Sequence variants of a minibinder against dihydroorotase

The target is dihydroorotase from Hyphomicrobiales.

Target sequence: MIIDKARFPLVFLRENASSQTENPEAELEAILADGLPFVLISDHPPHEEDDEPLEAKKVRALFFKRNRALFPRNCAGAVVIEGAKATPIPLRLAAQAFGKAFGAPFHFVPDEDAAVELGNRLLMNVRARRLVENLSK

Starting binder sequence: GEESEEEREERDRQIFEFAQLLEYYIDRKQRGIRLSPRKMRRIVANKPPRLREMVEVFIELLVDDETIAADEAEAAQ

Predicted complex (target, then binder):
Amino acid sequence: MIIDKARFPLVFLRENASSQTENPEAELEAILADGLPFVLISDHPPHEEDDEPLEAKKVRALFFKRNRALFPRNCAGAVVIEGAKATPIPLRLAAQAFGKAFGAPFHFVPDEDAAVELGNRLLMNVRARRLVENLSK
Amino acid sequence: GEESEEEREERDRQIFEFAQLLEYYIDRKQRGIRLSPRKMRRIVANKPPRLREMVEVFIELLVDDETIAADEAEAAQ
């Protein structure tokens, strides 16, 4: 997987890249720490390999947990590009419920152009919300 | 290997049950009712390993450390 920051604040998670980010969690932590709003755009649905050990899943969970306060504040959402194959309904529902509980909503779109359009809209909504909050105090 | 249709259907059922459990958790949290990790584990105790694993990851992600520690302390008594 590659963390592609070339179009920041649109941050692409590319699963089918010919190379891999050496430490993707460290790169995401740096983005969260910068405090600028961003959107995650994934080229595949949230899916884990069946043979991944529970311990590895827990290590990934701990990463999200220690950044739990920063995700809702700095991540405007996660946009999943489905392409030609629709995400199975159970997986879509689980991801949407998880996003609601975690505070980083999941969205599903057919292609990258739609992901860019939605990502930009999500970013505008975050900026508008922050402006309103500043005016309220 | 390639996943059979029966295996895919079973995985989808377990993912759907997990989604329902998440919505149940969200509803209780919005109402101010704390859902203990022990109760969540009990709800899925007789379920297949995939669903039980998803619940363990969920507890780690979304339930605060103080609630987990308090729940574990009560279980040890």

All structures and binding effects described here are computed predictions, not experimental measurements.

Round 1. With glycine in place of Glu23 and phenylalanine in place of Ile26, the binder is predicted to bind far worse. In the starting design, both sit on helix 1 against target Ala97. Glu23 forms a salt bridge with target Lys100, while Ile26 meets Lys100 and Ala101. The variant cannot be placed reliably on the target. Lost charge pairing, a helix loosened by glycine and crowding by the ring are all plausible causes. The starting design remains the parent sequence.

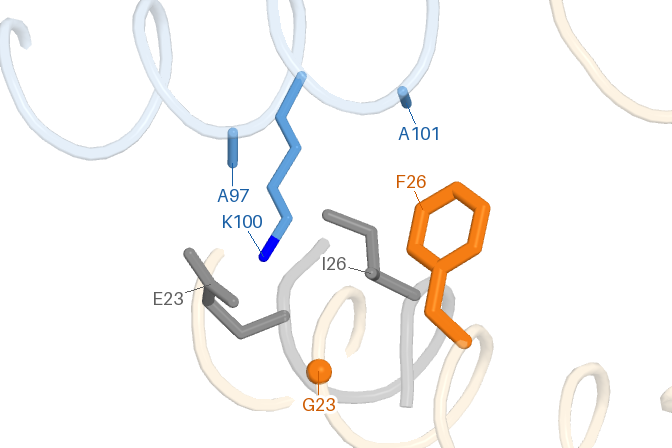
Phenylalanine in place of Ile26 and glycine in place of Glu23, with old side chains gray, new ones orange, and target Ala97, Lys100 and Ala101 blue. Each close-up shows one of several predicted models, with close polar atoms joined by dashes; only those that persist from model to model count as bonds in the text.

Round 2. For predicted binding, glutamine in place of Glu56 is harmful. This helix 3 glutamate only grazes target Lys58, and the variant has no dependable bound model. Removing a negative charge near lysine may weaken attraction, but so faint a contact does not readily explain the loss.

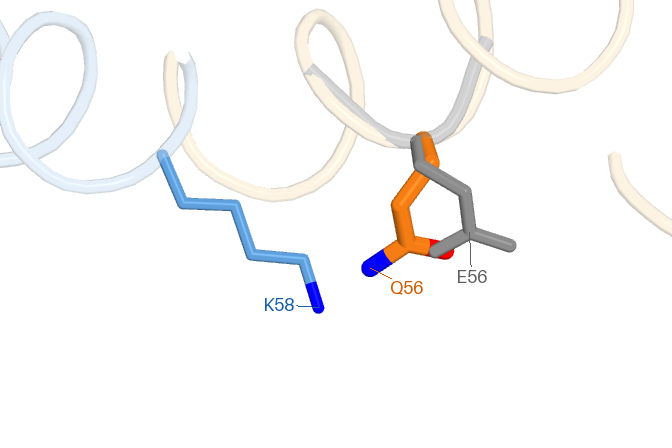
Glutamine in place of Glu56, with target Lys58.

Round 3. Calculations indicate that tyrosine in place of Phe16 is neutral toward complex formation. Either ring extends from helix 1 to rest on target Pro90 and Leu93, so the added hydroxyl appears to contribute little. The mutation is not kept.

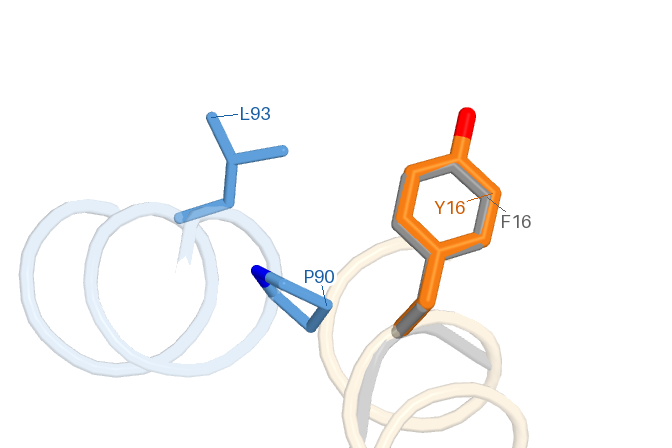
Tyrosine in place of Phe16, with target Pro90 and Leu93.

Round 4. The variant with tyrosine in place of Glu23, valine in place of Arg50 and aspartate in place of Glu53 is a weaker predicted binder than the parent sequence. The original residues form salt bridges with target Lys100, Asp50 and Lys57, respectively. Tyrosine and valine carry no charge, and aspartate has a shorter reach. Poorer charge pairing is therefore a reasonable inference, although the new contacts are uncertain.

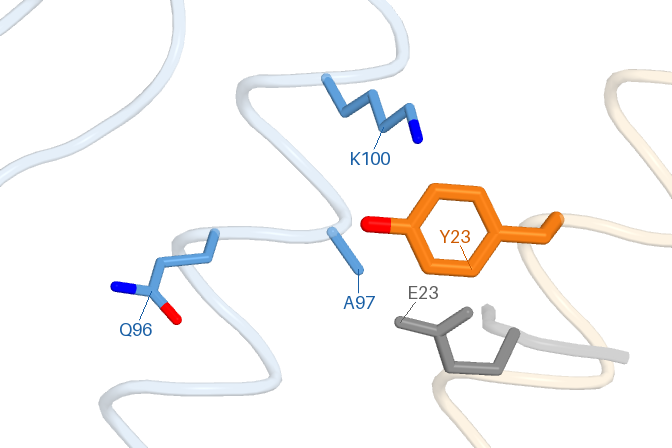
Tyrosine in place of Glu23, with target Gln96, Ala97 and Lys100.

Round 5. For lysine in place of Arg50, glycine in place of Val63 and glutamate in place of Ile68, the computed verdict is worse binding. In the parent sequence, Arg50 pairs with target Asp50, loop residue Val63 makes a backbone hydrogen bond to target Lys65, and Ile68 on helix 4 brushes the same lysine. No trustworthy complex emerges. Glycine may loosen the loop, but its effect is not isolated.

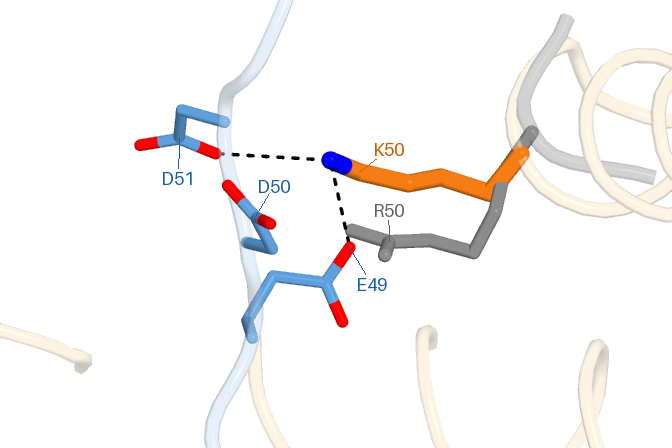
Lysine in place of Arg50, with target Glu49, Asp50 and Asp51.

Round 6. Glutamine in place of Glu23, together with methionine in place of Glu53, compromises predicted affinity. The glutamates pair with target Lys100 and Lys57 and also lie against target Ala97 and Leu54. The variant's position on the target is unresolved, but neither replacement can form a salt bridge, which may account for the decline.

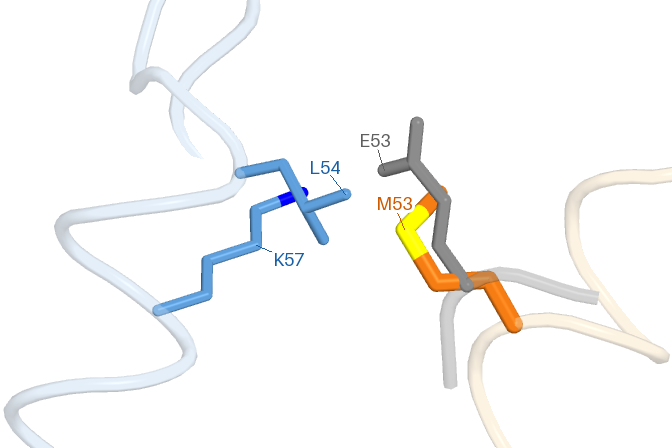
Methionine in place of Glu53, with target Leu54 and Lys57.

Round 7. With tyrosine in place of Glu56 and valine in place of Glu60, the binder is expected to bind about as well as before. On helix 3, position 56 trades a marginal contact with target Lys58 for one with Leu54. Val60 keeps the contact with target Leu62 and the backbone hydrogen bond to Lys65, and adds Lys58 and Ala61. Helix 1 meanwhile loses contacts with target Ala94, Ala97 and Phe98, perhaps cancelling the gain. The parent sequence is unchanged.

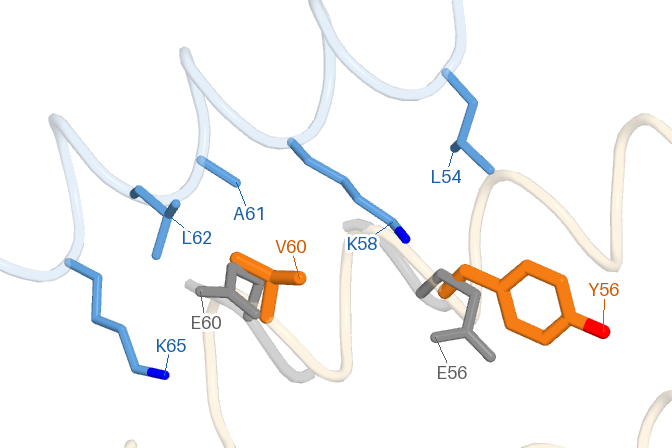
Valine in place of Glu60 and tyrosine in place of Glu56, with target Leu54, Lys58, Ala61, Leu62 and Lys65.

Round 8. For modelled binding, the combination of serine in place of Ile15, isoleucine in place of Glu53 and glutamate in place of Leu61 is very harmful. Originally, Ile15 touches target Pro90, Glu53 pairs with target Lys57, and Leu61 nestles among target Ala61, Phe64 and Phe98. The variant has no reliable bound arrangement. Burying a carboxylate in that nonpolar patch is probably costly, though all three mutations may contribute.

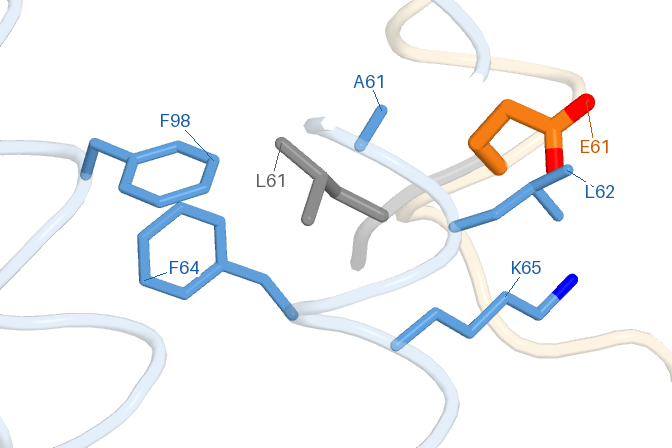
Glutamate in place of Leu61, with target Ala61, Leu62, Phe64, Lys65 and Phe98.

Round 9. Calculations indicate that methionine in place of Asp12 and isoleucine in place of Leu62 together strongly favor complex formation. On helix 1, Asp12 meets only target Pro90, whereas Met12 spans Pro88, Pro90 and Leu91, and binder Ile15 now reaches that leucine too. On helix 3, Ile62 adds target Phe98 to the existing contacts with Ala101 and Phe102. Broader nonpolar coverage appears to outweigh the loss of backbone hydrogen bonds from binder Glu60 and Val63 to target Lys65. Neither mutation can be credited alone, and both enter the parent sequence.

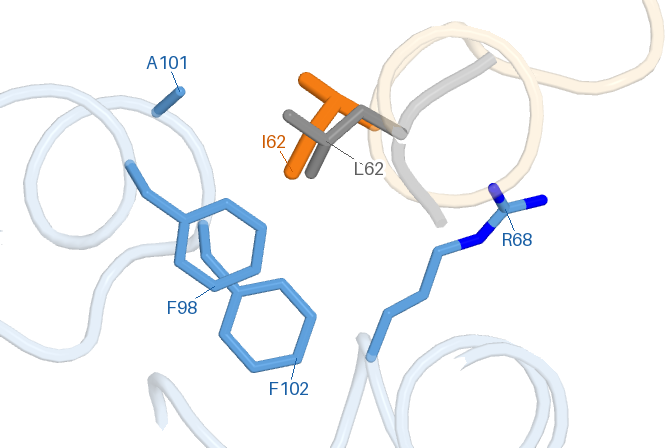
Isoleucine in place of binder Leu62, with target Arg68, Phe98, Ala101 and Phe102.

Round 10. The variant with alanine in place of Arg11, aspartate in place of Ala19 and leucine in place of Val63 is a far weaker predicted binder than the parent sequence. Beforehand, Arg11 hydrogen-bonds to the backbone of target Glu48, Ala19 fits against target Leu93 and Ala94, and Val63 skims target Arg68. The new contacts cannot be established. A charge at the small, nonpolar Ala19 site is a likely but unproven cause.

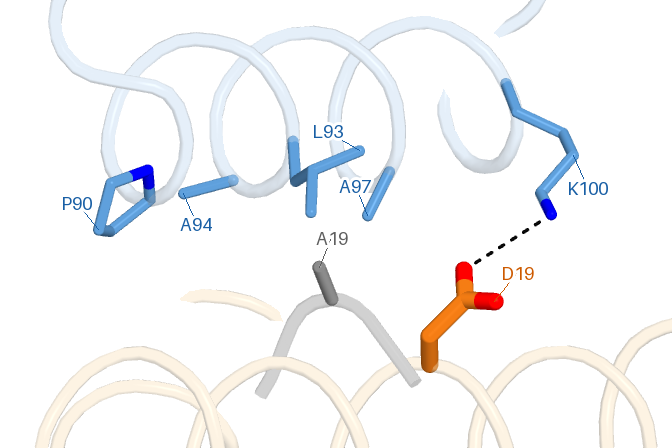
Aspartate in place of Ala19, with target Pro90, Leu93, Ala94, Ala97 and Lys100.

Round 11. For arginine in place of Met12, alanine in place of Ile43 and leucine in place of Glu60, the computed verdict is no real difference. Arg12 gives up target Pro90 and Leu91 but forms a salt bridge with target Glu48. Leu60 exchanges a salt bridge with target Lys65 for a backbone hydrogen bond and lies against target Lys58 and Leu62. Position 43, on helix 2, has no lasting target contact in either form. Elsewhere, polar contacts with Glu48 increase, while binder Ile26 and Leu61 lose some packing and Glu53 loses its salt bridge. These changes seem to balance, and the variant is not kept.

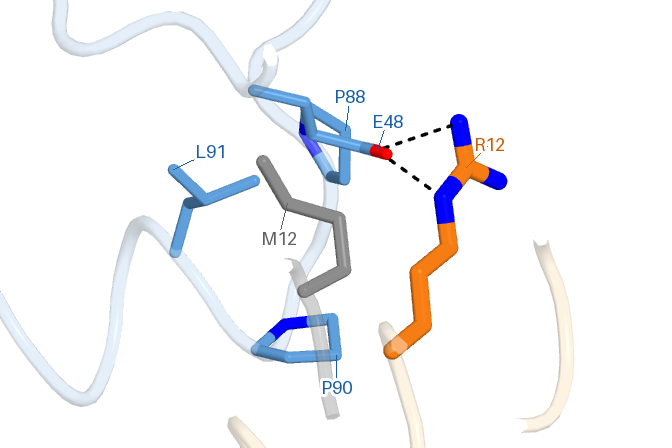
Arginine in place of Met12, with target Glu48, Pro88, Pro90 and Leu91.

Round 12. Lysine in place of Arg11, together with tyrosine in place of Val57, leaves predicted affinity about the same. Lys11 pairs with target Asp50 instead of bonding to the Glu48 backbone. Where Val57 only grazes target Ala61, Tyr57 rests against it and hydrogen-bonds to target Arg60. Binder Glu53 loses its salt bridge with target Lys57, possibly offsetting these additions. The parent sequence stands.

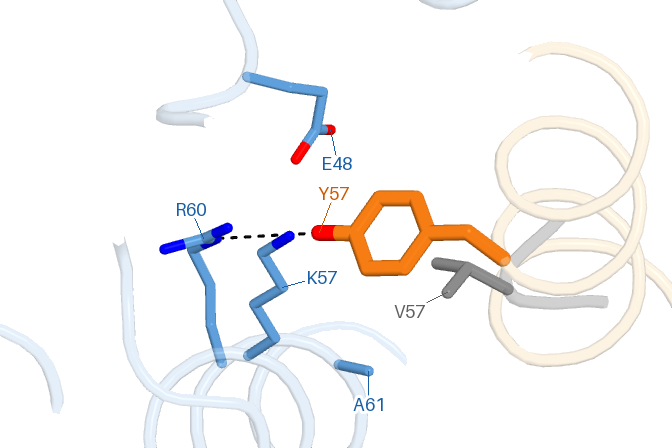
Tyrosine in place of Val57, with target Glu48, Lys57, Arg60 and Ala61.

Round 13. With tyrosine in place of Ile62, the binder is predicted to bind better. Isoleucine contacts target Phe98, Ala101 and Phe102, while tyrosine retains only Ala101 in this model, so direct packing does not explain the gain. Binder Glu60 and Val63 regain their backbone hydrogen bonds to target Lys65, suggesting that the end of helix 3 seats better, although binder Lys29 approaches the like-charged target Arg68. Tyr62 is carried forward.

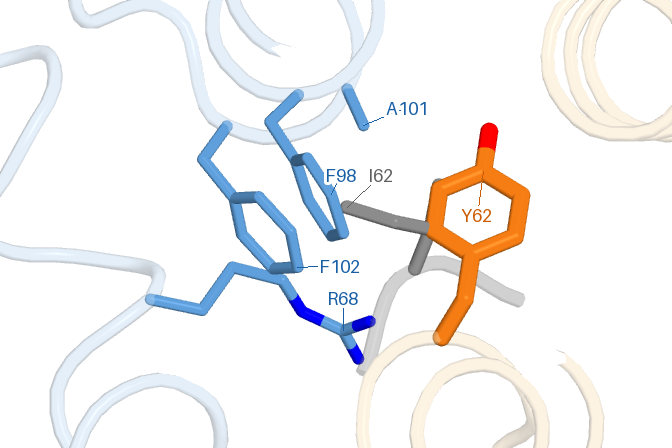
Tyrosine in place of Ile62, with target Arg68, Phe98, Ala101 and Phe102.

Round 14. For predicted binding, methionine in place of Leu61 is beneficial. Leucine here contacts target Ala61, Phe98 and Phe102, and methionine keeps these while also reaching Phe64. Its longer, unbranched side chain probably adapts better to this aromatic patch while remaining nonpolar. Met61 joins the parent sequence.

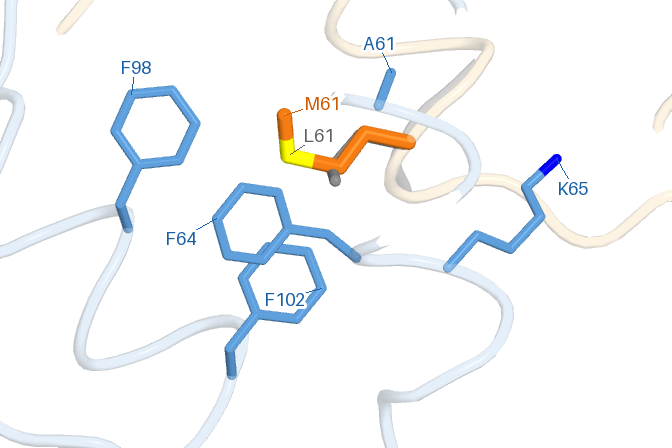
Methionine in place of Leu61, with target Ala61, Phe64, Lys65, Phe98 and Phe102.

Round 15. Calculations indicate that methionine in place of Glu23 and leucine in place of Tyr62 together strongly disfavor complex formation. Met23 loses the salt bridge with target Lys100 and scarcely reaches Ala97. Tyr62 meets target Ala101 and Phe102 in this comparison, and leucine adds Phe98 and a backbone hydrogen bond to Arg68. However, binder Val57 and Met61 part from target Lys57 and Phe102, respectively, and Glu60 loses its backbone bond to target Lys65. Both the missing charge and a shift of helix 3 may contribute.

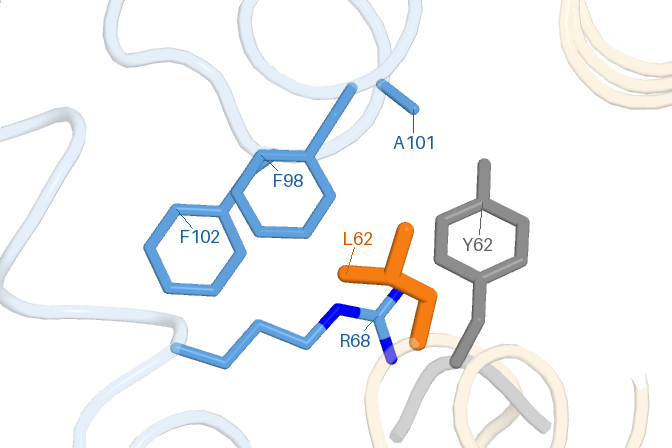
Leucine in place of Tyr62, with target Arg68, Phe98, Ala101 and Phe102.

Round 16. The variant with methionine in place of Leu22 and tryptophan in place of both Phe58 and Glu60 is a stronger predicted binder than the parent sequence. Met22 extends a helix 1 contact with target Ala97 to include Phe98. On helix 3, Trp58 reaches target Ala101, whereas phenylalanine has no persistent partner on the target. Trp60 adds target Leu54 while keeping Lys58 and the backbone bond to Lys65. The gain plausibly reflects more buried nonpolar surface, with individual shares unknown. All three mutations are kept.

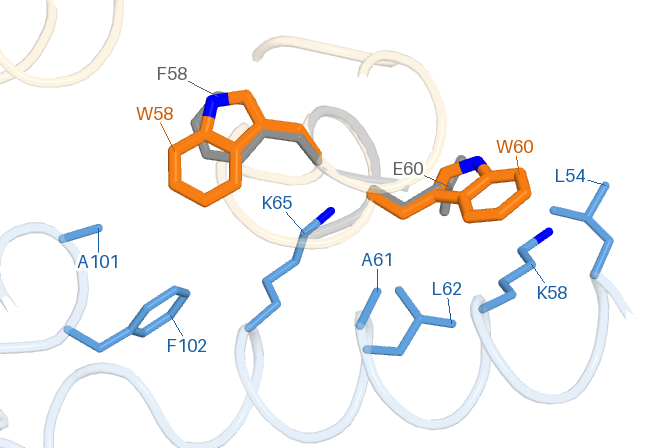
Tryptophan in place of Glu60 and Phe58, with target Leu54, Lys58, Lys65, Ala101 and neighboring residues.

Round 17. For aspartate in place of Val57, the computed verdict is far worse binding. Valine lies against target Lys57 here, but aspartate makes no stable contact despite its complementary charge. Binder Glu53 also loses target Leu54 and Lys57, and Met22 shifts from target Phe98 to Ala94. The site seems to reward nonpolar packing, which a short, strongly hydrated acid cannot supply.

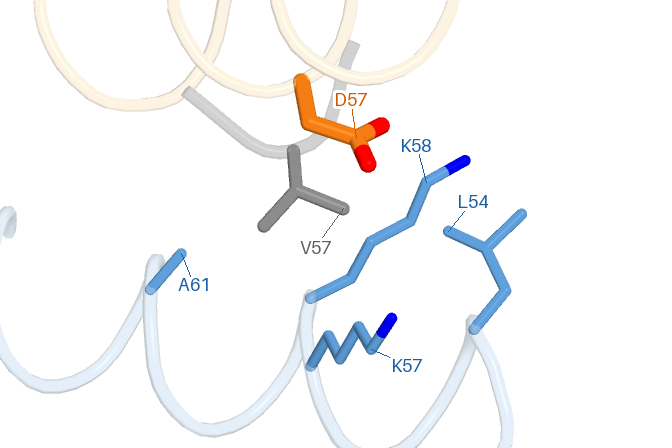
Aspartate in place of Val57, with target Leu54, Lys57, Lys58 and Ala61.

Round 18. Serine in place of Ile15, together with glutamate in place of Lys29, lowers predicted affinity. On helix 1, Ser15 hydrogen-bonds to target Glu48 but gives up isoleucine's contacts with Pro90 and Leu91. Glu29 replaces a like-charge encounter with a salt bridge to target Arg68, and binder Arg50 gains one with Glu48. The added polar contacts apparently fail to repay the lost nonpolar packing, and neither mutation is kept.

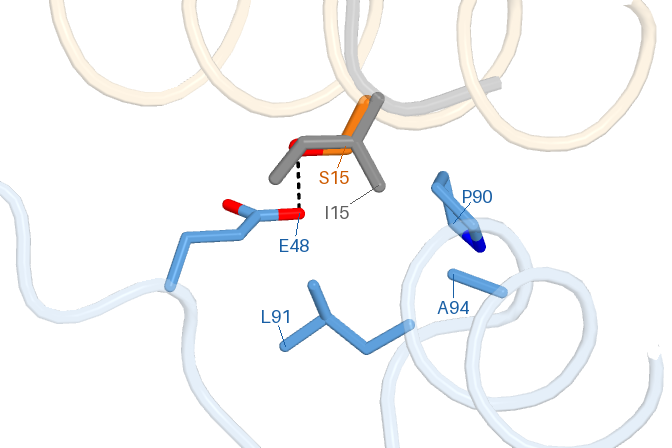
Serine in place of Ile15, with target Glu48, Pro90, Leu91 and Ala94.

The best design is the round 16 variant, which differs from the start by Met12, Met22, Trp58, Trp60, Met61 and Tyr62. It is predicted to bind far better than the starting binder, with a confidently modelled interface.

Final binder sequence: GEESEEEREERMRQIFEFAQLMEYYIDRKQRGIRLSPRKMRRIVANKPPRLREMVEVWIWMYVDDETIAADEAEAAQ

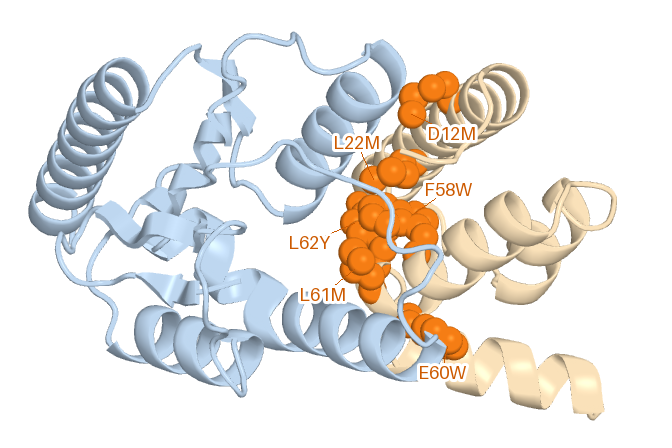
The whole final complex, with the target pale blue, the binder pale orange and side chains that differ from the start as orange spheres.

The predictions favor a binder that covers the target's nonpolar surface with helices 1 and 3. On helix 1, Met12, Ile15 and an aromatic ring at position 16 cover the region from target Pro88 to Leu93, although arginine at 12 is tolerated in one combination. A small Ala19 and the larger Met22 and Ile26 extend this strip toward target Ala101. On helix 3, the best-isolated preferences are flexible methionine over leucine at 61, facing target Phe64, Phe98 and Phe102, and tyrosine over isoleucine at 62. Tryptophans at 58 and 60 are favored as a group with Met22, and position 57 suits an uncharged side chain able to pack.

Around this core, the models favor keeping binder Glu23, Arg50 and Glu53 opposite target Lys100, Asp50 and Lys57. Every variant replacing one of them fares worse, though none changes alone, and the Glu53 bridge can lapse without a net cost. The predictions argue against aspartate at 57 and, less directly, against acids at 19 and 61 or trading the nonpolar contacts of Ile15 for polar ones.